The target is a bacterial acetyltransferase of the GNAT family.

Target sequence: MEEFMELTYKNIKEISQERLVDLFKSVEWESANYPAQLVQAIKNYGSVFSAWDNDKCVGLVASMDDSIMVAYVHYVLVNPQYQKYGIGKKLMQMMLEHYKDYHKVCLIGVNTAVGFYEHLGFEVNEKAKPMFYLNKNY

Starting minibinder: RLPLSKLKDENFEAVEDDDGYVLFIYKNEKDGSLTVGMLFKPFEELSEEEIKENFKIFKERVRRRLQ

Modelled complex:
Amino acid sequence: MEEFMELTYKNIKEISQERLVDLFKSVEWESANYPAQLVQAIKNYGSVFSAWDNDKCVGLVASMDDSIMVAYVHYVLVNPQYQKYGIGKKLMQMMLEHYKDYHKVCLIGVNTAVGFYEHLGFEVNEKAKPMFYLNKNY
Amino acid sequence: RLPLSKLKDENFEAVEDDDGYVLFIYKNEKDGSLTVGMLFKPFEELSEEEIKENFKIFKERVRRRLQ
């Protein structure tokens, strides 16, 4: 009987609609309601790191970037049933290594995740506020 | 206590993470993916024999998938 959880981490942007929707639904994110747009958006990101339990996508970190100076991490999500295996930390570390020569990596963290990001080396910017212009009702 | 660095074998290795768990790692050089096996008990609760046996199982499983 095996005594370990096995996960595969990938740097791919071609992820099936079914896999993406299942992952986004597991965390109840609104992007799951726009499946075709989600697939296309992920393909257009600057980087996408994913975690897999066999054929099931259980985690994703996706970032937009300018290819040289700045990255914005937009999606950080892990299927709630998989949250004790360090998946989020591993995906973020892969992303930070990918952007190691960029000037900065930015994100907007929900309040409950600030400690998680701070342990990864992120700092809260007290001199700025996030600003959204919303074209869709969420 | 077994130094995990002694388990390195080709593209297979074992490390202890920040939370004290043992991770087996395989890096696929063809596509850049990483396969990770995380043992369910922390390193301090594992015997040398448990670690070696699970490392063997992890390597066998990865090798079979590559064939």
């Amino acid at each position: 009987m095996e005594e370990f959880m096995e996960l595969t981490y990938k740097n791919i942007k071609e992820i099936s609609q079914e896999r993406l929707v299942d992952l986004f639904k597991s965390v109840e994110w609104e992007s799951a309601n726009y499946p075709a747009q989600l697939v296309q958006a992920i393909k257009n990101y600057g980087s996408v790191f994913s975690a897999w339990d066999n054929d099931k996508c259980v985690g994703l970190v996706a970032s937009m970037d300018d290819s040289i100076m700045v990255a914005y991490v937009h999606y950080v999500l892990v299927n709630p049933q998989y949250q004790k295996y360090g998946i989020g930390k591993k995906l973020m570390q892969m992303m930070l290594e990918h952007y190691k020569d960029y000037h900065k990596v930015c994100l907007i963290g929900v309040n409950t995740a600030v400690g998680f990001y701070e342990h990864l080396g992120f700092e809260v910017n007290e001199k700025a506020k996030p600003m959204f212009y919303l074209n869709k009702n969420y | 206590r077994l130094p995990l660095s002694k388990l390195k074998d080709e593209n297979f290795e074992a490390v202890e993470d920040d939370d004290g768990y043992v991770l087996f790692i395989y890096k696929n050089e063809k596509d850049g993916s990483l396969t990770v096996g995380m043992l369910f008990k922390p390193f301090e609760e594992l015997s040398e024999e448990e670690i070696k046996e699970n490392f063997k199982i992890f390597k066998e499983r990865v090798r079979r998938r590559l064939q």

All structures and binding effects described here were predicted by computation, and none was measured experimentally.

## Trial 1: M38R/N54R

M38R/N54R left predicted affinity about the same, so the starting binder remained the reference, the best design so far. In binder strand 3, R38 kept methionine's backbone hydrogen bond to target M5 and its packing against target Y85. In helix 1, R54 only grazed target E3 and F4, and the hydrogen bonds from binder positions 54 and 40 to the E3 backbone disappeared at no evident net cost.

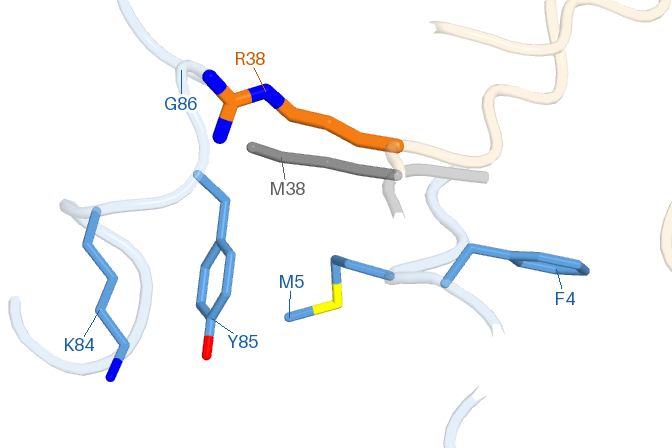
M38R is shown with target F4, M5, K84, Y85 and G86, with the old side chain gray, the new one orange and target residues blue. In every panel, a dashed line is a polar contact in that particular model; the discussion ignores those that don't recur across predictions.

## Trial 2: L34I/F58V

Predicted affinity was much lower with L34I/F58V. Binder I34 preserved the backbone hydrogen bond to target Y9, and V58 still touched target F4. Elsewhere in the helix, however, N54 lost its contacts with target E3, and R61 its salt bridge to target E2. Replacing a large ring with a small, branched side chain may have altered how the helix sat.

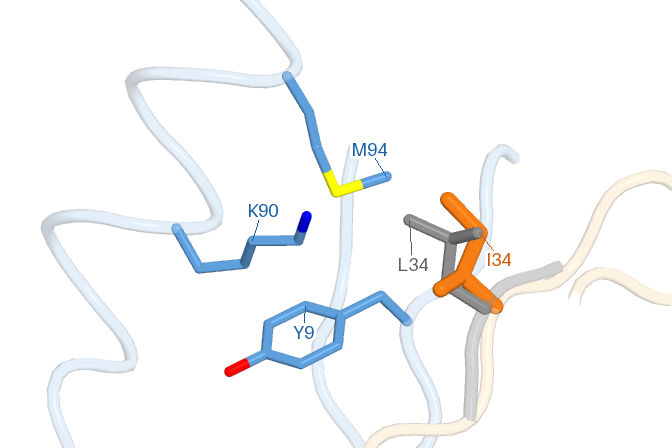
L34I is shown with target Y9, K90 and M94.

## Trial 3: V36M/R61Q

V36M/R61Q lowered predicted affinity. On the binder strand, M36 retained valine's contacts with target L7 and Y9 and also reached K90. In the helix, Q61 offered a hydrogen bond to target E6, where arginine had formed salt bridges with E2 and E6 and rested against F4. Those losses plausibly outweighed methionine's extra reach.

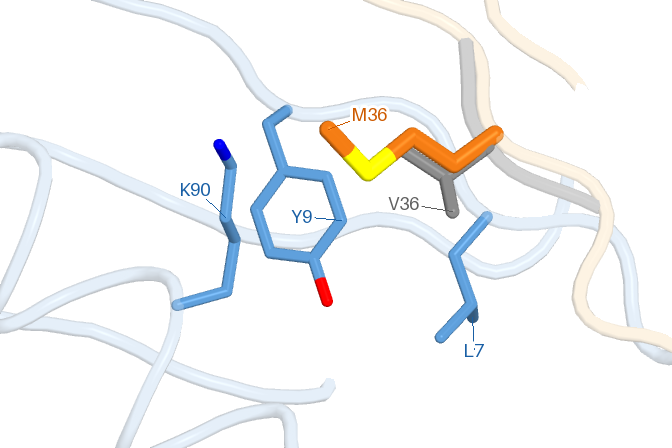
V36M appears beside target L7, Y9 and K90.

## Trial 4: S33I/L34M

With S33I/L34M, predicted affinity was lower. Binder I33, like serine, only brushed the target strand. M34 kept the backbone hydrogen bond to target Y9 and added packing against Y9 and K90. These contacts did not explain the decline.

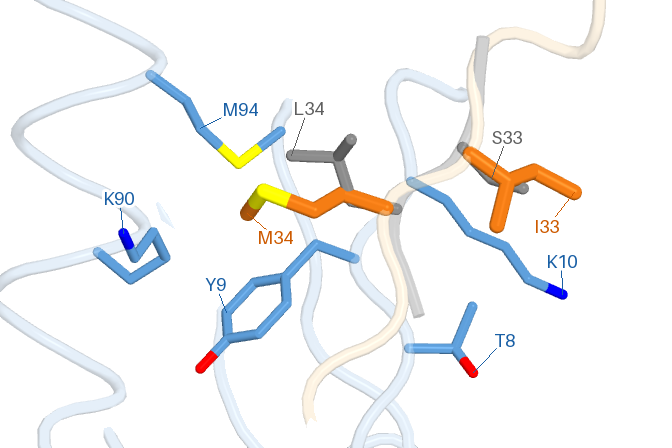
S33I/L34M is drawn with target T8, Y9, K10, K90 and M94.

## Trial 5: L34I/F40L

L34I/F40L gave higher predicted affinity and became the reference. Binder I34 maintained the backbone bond to target Y9. In the loop after strand 3, L40 still lay against target E3 and F4, but gave up phenylalanine's M5 contact and backbone bond to E3. The contacts offered no clear reason for the gain, and neither mutation could be credited alone. The presence of L34I here did make F58V the likelier cause of the loss in trial 2.

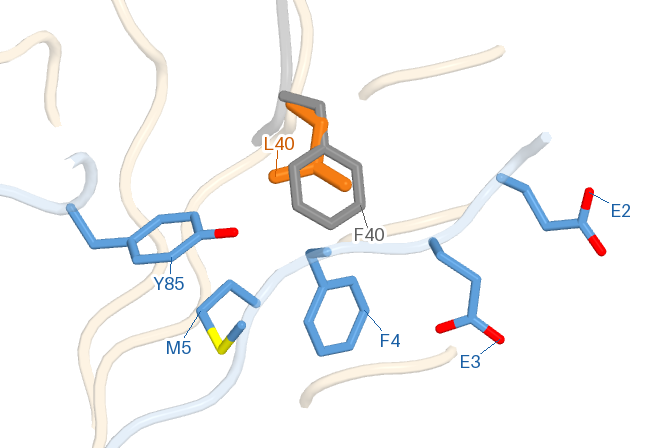
F40L is shown with target E2, E3, F4, M5 and Y85.

## Trial 6: D18S/S33Q

Against the new reference, D18S/S33Q had lower predicted affinity. Binder Q33 gained packing against target K10, while S18, in a loop, lost the salt bridge that aspartate had made with target K89. The charge pair was probably worth more than the added packing.

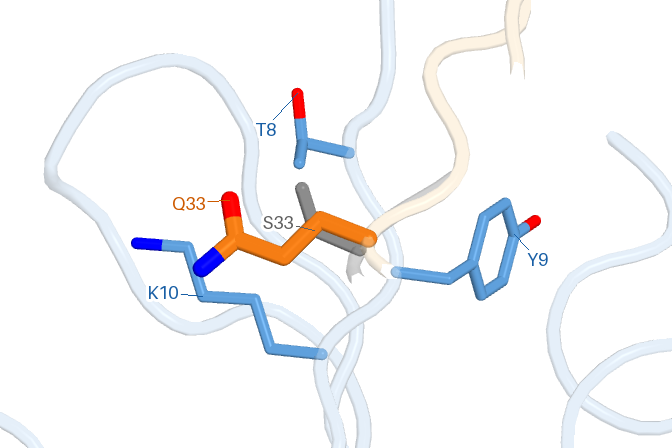
S33Q appears with target T8, Y9 and K10.

## Trial 7: S33A/R61Y

S33A/R61Y made predicted affinity much lower. Binder A33 remained as marginal to the interface as serine, and Y61 met target F4 as arginine had. Binder N54 lost its F4 contact, while I57 picked up target M1. A rigid, neutral ring may have suited this acidic stretch less well than a flexible, positive side chain, although the contact changes were modest for so large a drop.

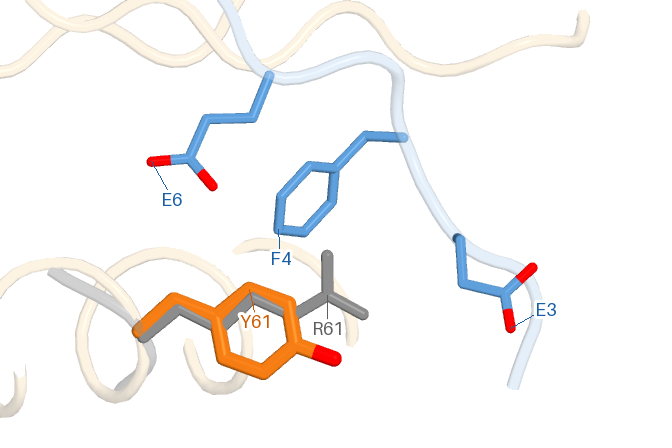
R61Y is drawn beside target E3, F4 and E6.

## Trial 8: S33I/T35H

Predicted affinity was essentially unchanged by S33I/T35H, and the pair was not kept. Binder I33 now leaned on target T8 and K10. H35 also touched target T8, but lacked threonine's hydrogen bond to it and its packing against E6. Gains and losses along the strand may have cancelled.

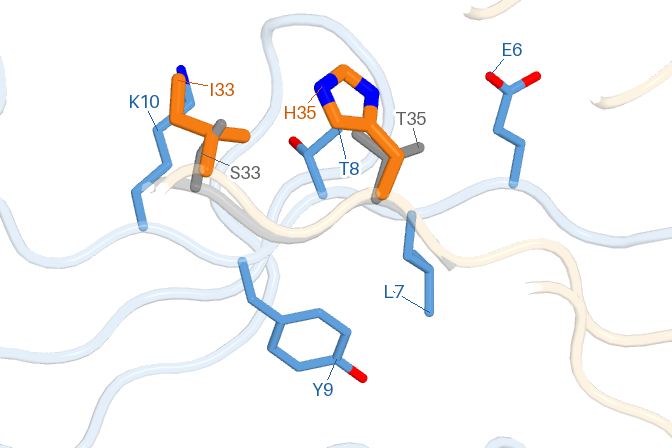
S33I/T35H is shown with target E6, L7, T8, Y9 and K10.

## Trial 9: D18N/M38Q

D18N/M38Q resulted in lower predicted affinity. Binder N18, similar to aspartate in size but uncharged, could not form the salt bridge to target K89. Q38 held the backbone bond to target M5 but no longer packed against Y85. Either loss could have mattered, and the first echoed trial 6.

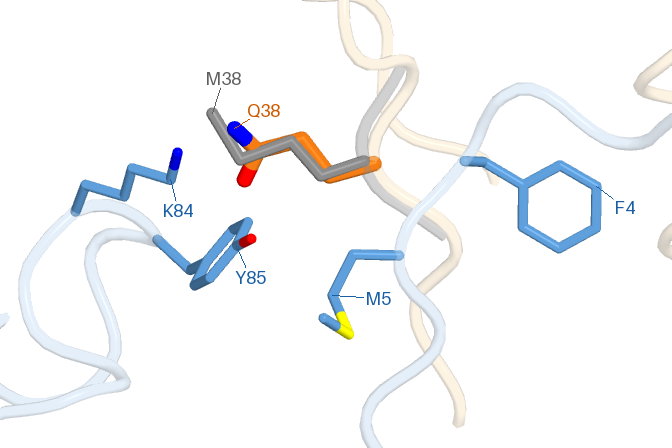
M38Q appears with target F4, M5, K84 and Y85.

## Trial 10: I57L/F58Q

The helix mutations I57L/F58Q lowered predicted affinity. Both original side chains had pressed against target F4. Now L57 made no stable target contact, Q58 only skimmed F4 and E6, and binder N54 also let go of F4. A new contact between binder L40 and target Y85 apparently could not offset the thinner cover around the F4 ring.

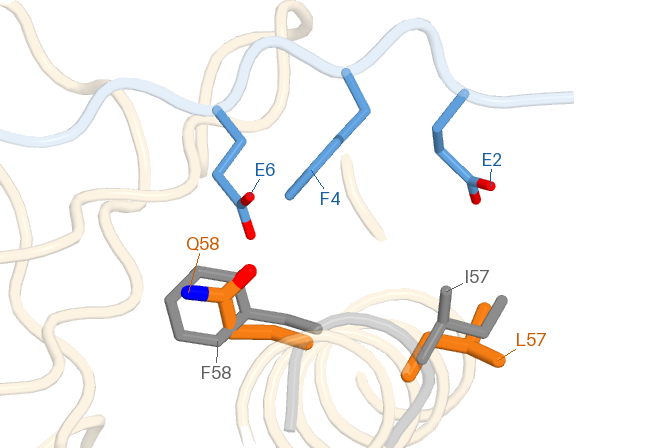
I57L/F58Q is drawn with target E2, F4 and E6.

## Trial 11: L40V/R61A

Predicted affinity was far lower after L40V/R61A. Binder V40 kept touching target E3 and regained the backbone bond to it, but no longer reached F4. A61 also lost F4 and had no persistent target contact. Shortening both side chains probably left this aromatic residue too exposed.

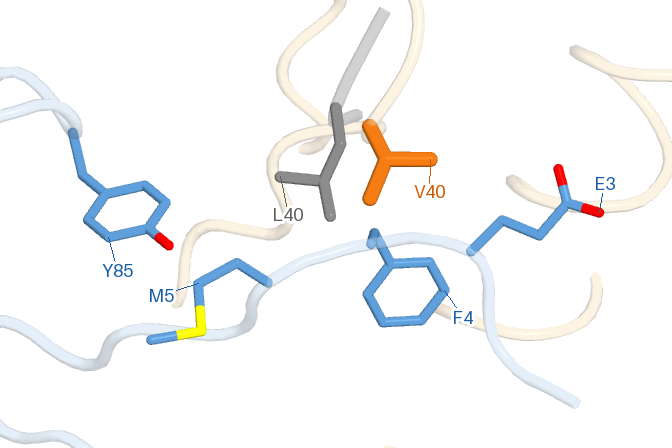
L40V is shown beside target E3, F4, M5 and Y85.

## Trial 12: S33W/F55W

With S33W/F55W, predicted affinity was higher, and both mutations joined the reference. Where serine had made only glancing contact, binder W33 spread across target T8, K10 and I12. Position 55 in the binder helix had no stable target contact before or after. The broad indole surface at 33 was the more visible explanation, but an indirect contribution from W55 could not be excluded.

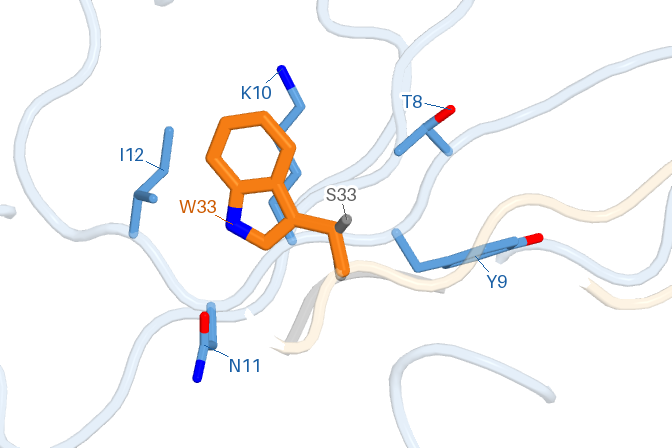
S33W appears with target T8, Y9, K10, N11 and I12.

## Trial 13: V36A/L40H

V36A/L40H had much lower predicted affinity than the updated reference. Binder A36 kept the backbone bond to target L7 but lost valine's packing against Y9, and binder T35 lost its hydrogen bond to target T8. H40 added a backbone bond to target E3 and contact with M5, much like the original phenylalanine. Weaker strand packing, a more polar residue at 40, or both may have been responsible.

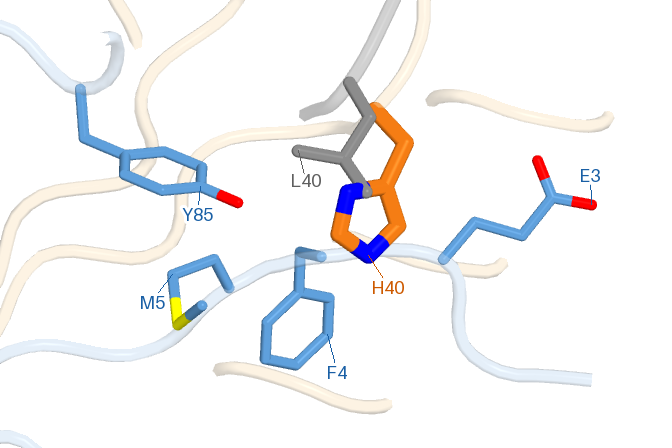
L40H is drawn with target E3, F4, M5 and Y85.

## Trial 14: M38D/L39M

Lower predicted affinity followed M38D/L39M. Binder D38 retained the backbone bond to target M5 but lost Y85, and M39 scarcely reached target F4, which leucine had packed against. Binder L40 also shifted from target E3 and F4 to M5. A short, charged aspartate was probably a poor substitute for methionine beside an aromatic ring, and reduced F4 packing may have added to the cost.

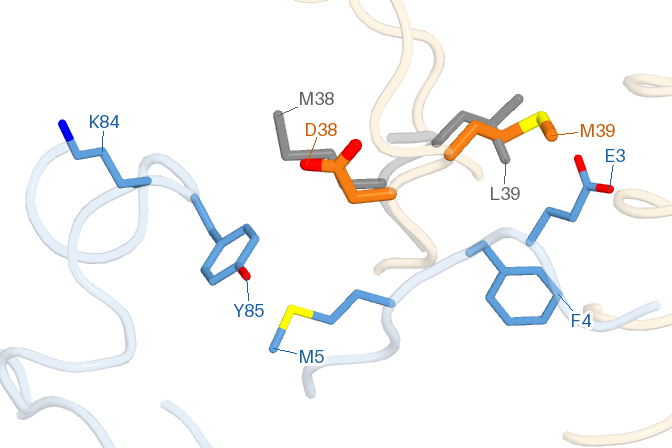
M38D/L39M is shown with target E3, F4, M5, K84 and Y85.

## Trial 15: E49D/E53D

E49D/E53D made no appreciable difference to predicted affinity, so the reference stood. Neither position in the binder helix engaged the target steadily, before or after. Shortening these side chains while preserving their charge appeared to be tolerated.

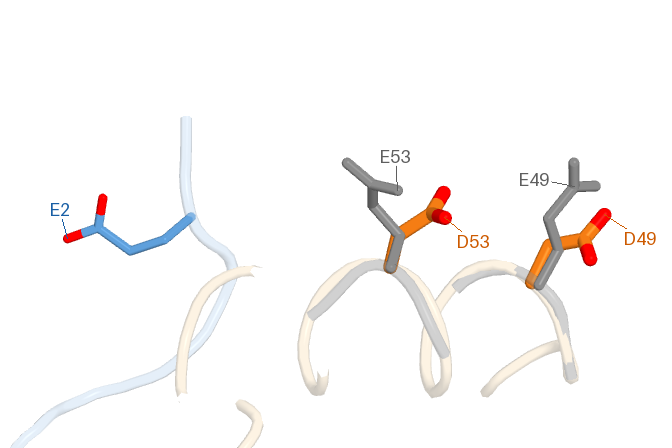
E49D/E53D appears with target E2.

## Trial 16: T35S/F58M

For T35S/F58M, predicted affinity was much lower. Binder S35 kept the hydrogen bond to target T8 and exchanged packing against E6 for a hydrogen bond. M58 touched target E6 as well as F4, while binder W33 lost target I12. The contacts alone hardly explained so large an effect. Threonine's preference for strands and phenylalanine's rigid ring may have provided support that the more flexible replacements lacked.

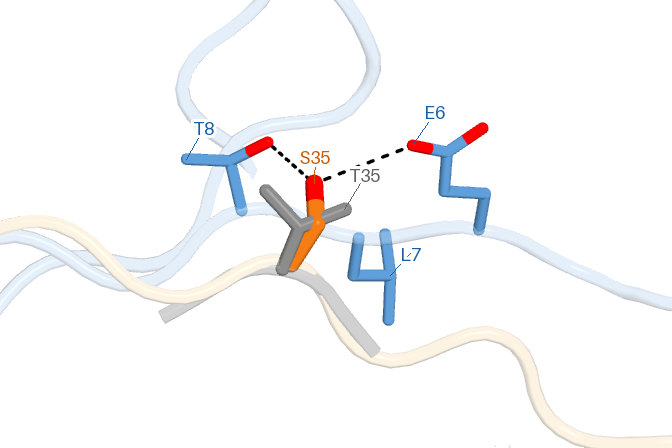
T35S is drawn beside target E6, L7 and T8.

## Trial 17: V36W/L40N

V36W/L40N left predicted affinity far lower. The binder could not be placed reliably on the target, so no new contacts could be assigned. In the reference, V36 had sat against target Y9 and L40 against target E3 and F4. Tryptophan might have crowded the paired strands, and asparagine might have removed useful hydrophobic surface.

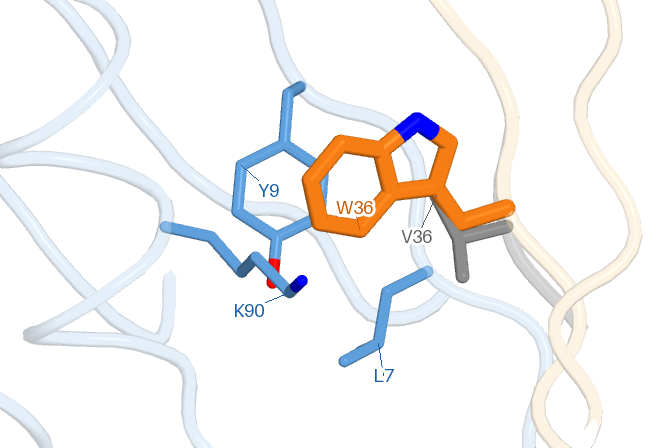
V36W is shown with target L7, Y9 and K90.

## Trial 18: E50D/E53F

Predicted affinity stayed about level with E50D/E53F, and neither mutation was carried forward. The original helix glutamates had made no lasting target contact. Binder F53 now rested against target M1, while D50 placed a negative charge near target E3. Repulsion may have balanced the new packing, or both effects may have been small.

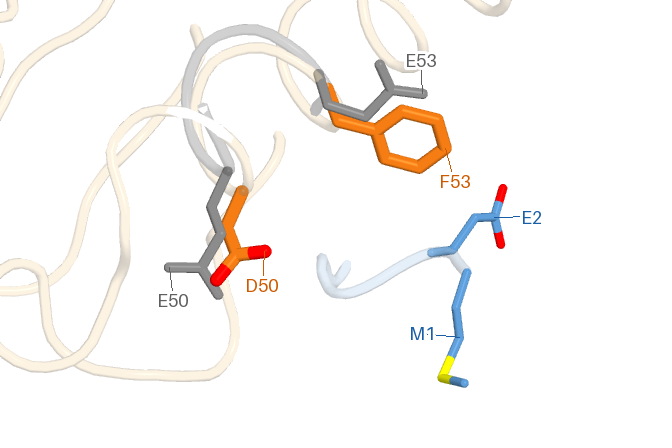
E50D/E53F appears beside target M1 and E2.

## Trial 19: M38R/L40F

M38R/L40F lowered predicted affinity. Binder R38 preserved the contacts with target M5 and Y85. F40 recovered its backbone bond to target E3 and its packing against M5, and binder N54 gained contact with E3, so lost contacts could not explain the result. Because M38R had been part of a neutral pair in trial 1, this outcome and trial 5 together suggested a preference for leucine at 40.

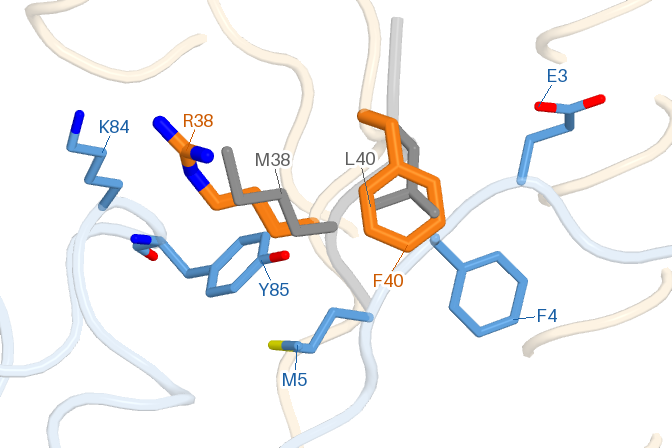
M38R/L40F is drawn with target E3, F4, M5, K84 and Y85.

## The final design

The best design was the reference established in trial 12, carrying S33W/L34I/F40L/F55W. Its predicted affinity was much higher than that of the starting binder, and its interface was modelled with confidence.

Final sequence: RLPLSKLKDENFEAVEDDDGYVLFIYKNEKDGWITVGMLLKPFEELSEEEIKENWKIFKERVRRRLQ

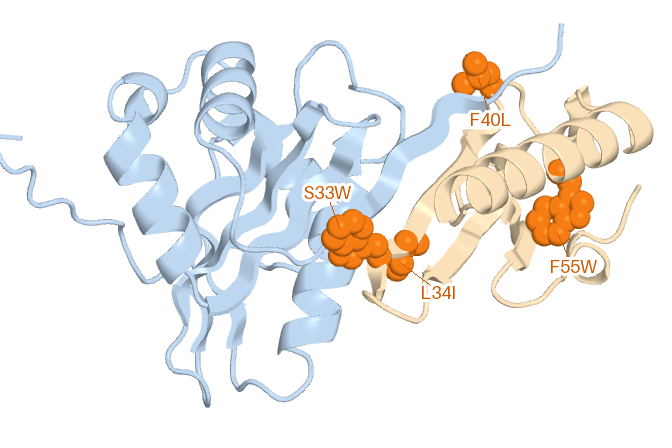
The whole final complex is shown with the target pale blue, the binder pale orange and the side chains of S33W/L34I/F40L/F55W as orange spheres.

## What the target wants from a binder

The predictions favored a binder strand paired with the target's N-terminal strand, with backbone hydrogen bonds from binder I34, V36 and M38 to target Y9, L7 and M5, respectively. Along it, they favored a broad aromatic residue at 33 over target T8, K10 and I12, threonine at 35 bonding to target T8, compact valine at 36 against target Y9, and a long side chain at 38 able to pack against target Y85.

Target F4 was the hydrophobic center of the modelled interface, surrounded by binder L39, L40, N54, I57, F58 and R61. Leucine at 40 and phenylalanine at 58 appeared to suit it best. Complementary charges completed the site, with binder D18 opposite target K89 and binder R61 and R65 opposite target E6.

Since mutations came in pairs, these individual preferences remained inferences. On that basis, the predictions argued against stripping packing from target F4, neutralizing binder D18 or R61, putting a very small or very bulky residue at binder position 36, or using a polar residue at 38 that fails to pack against target Y85.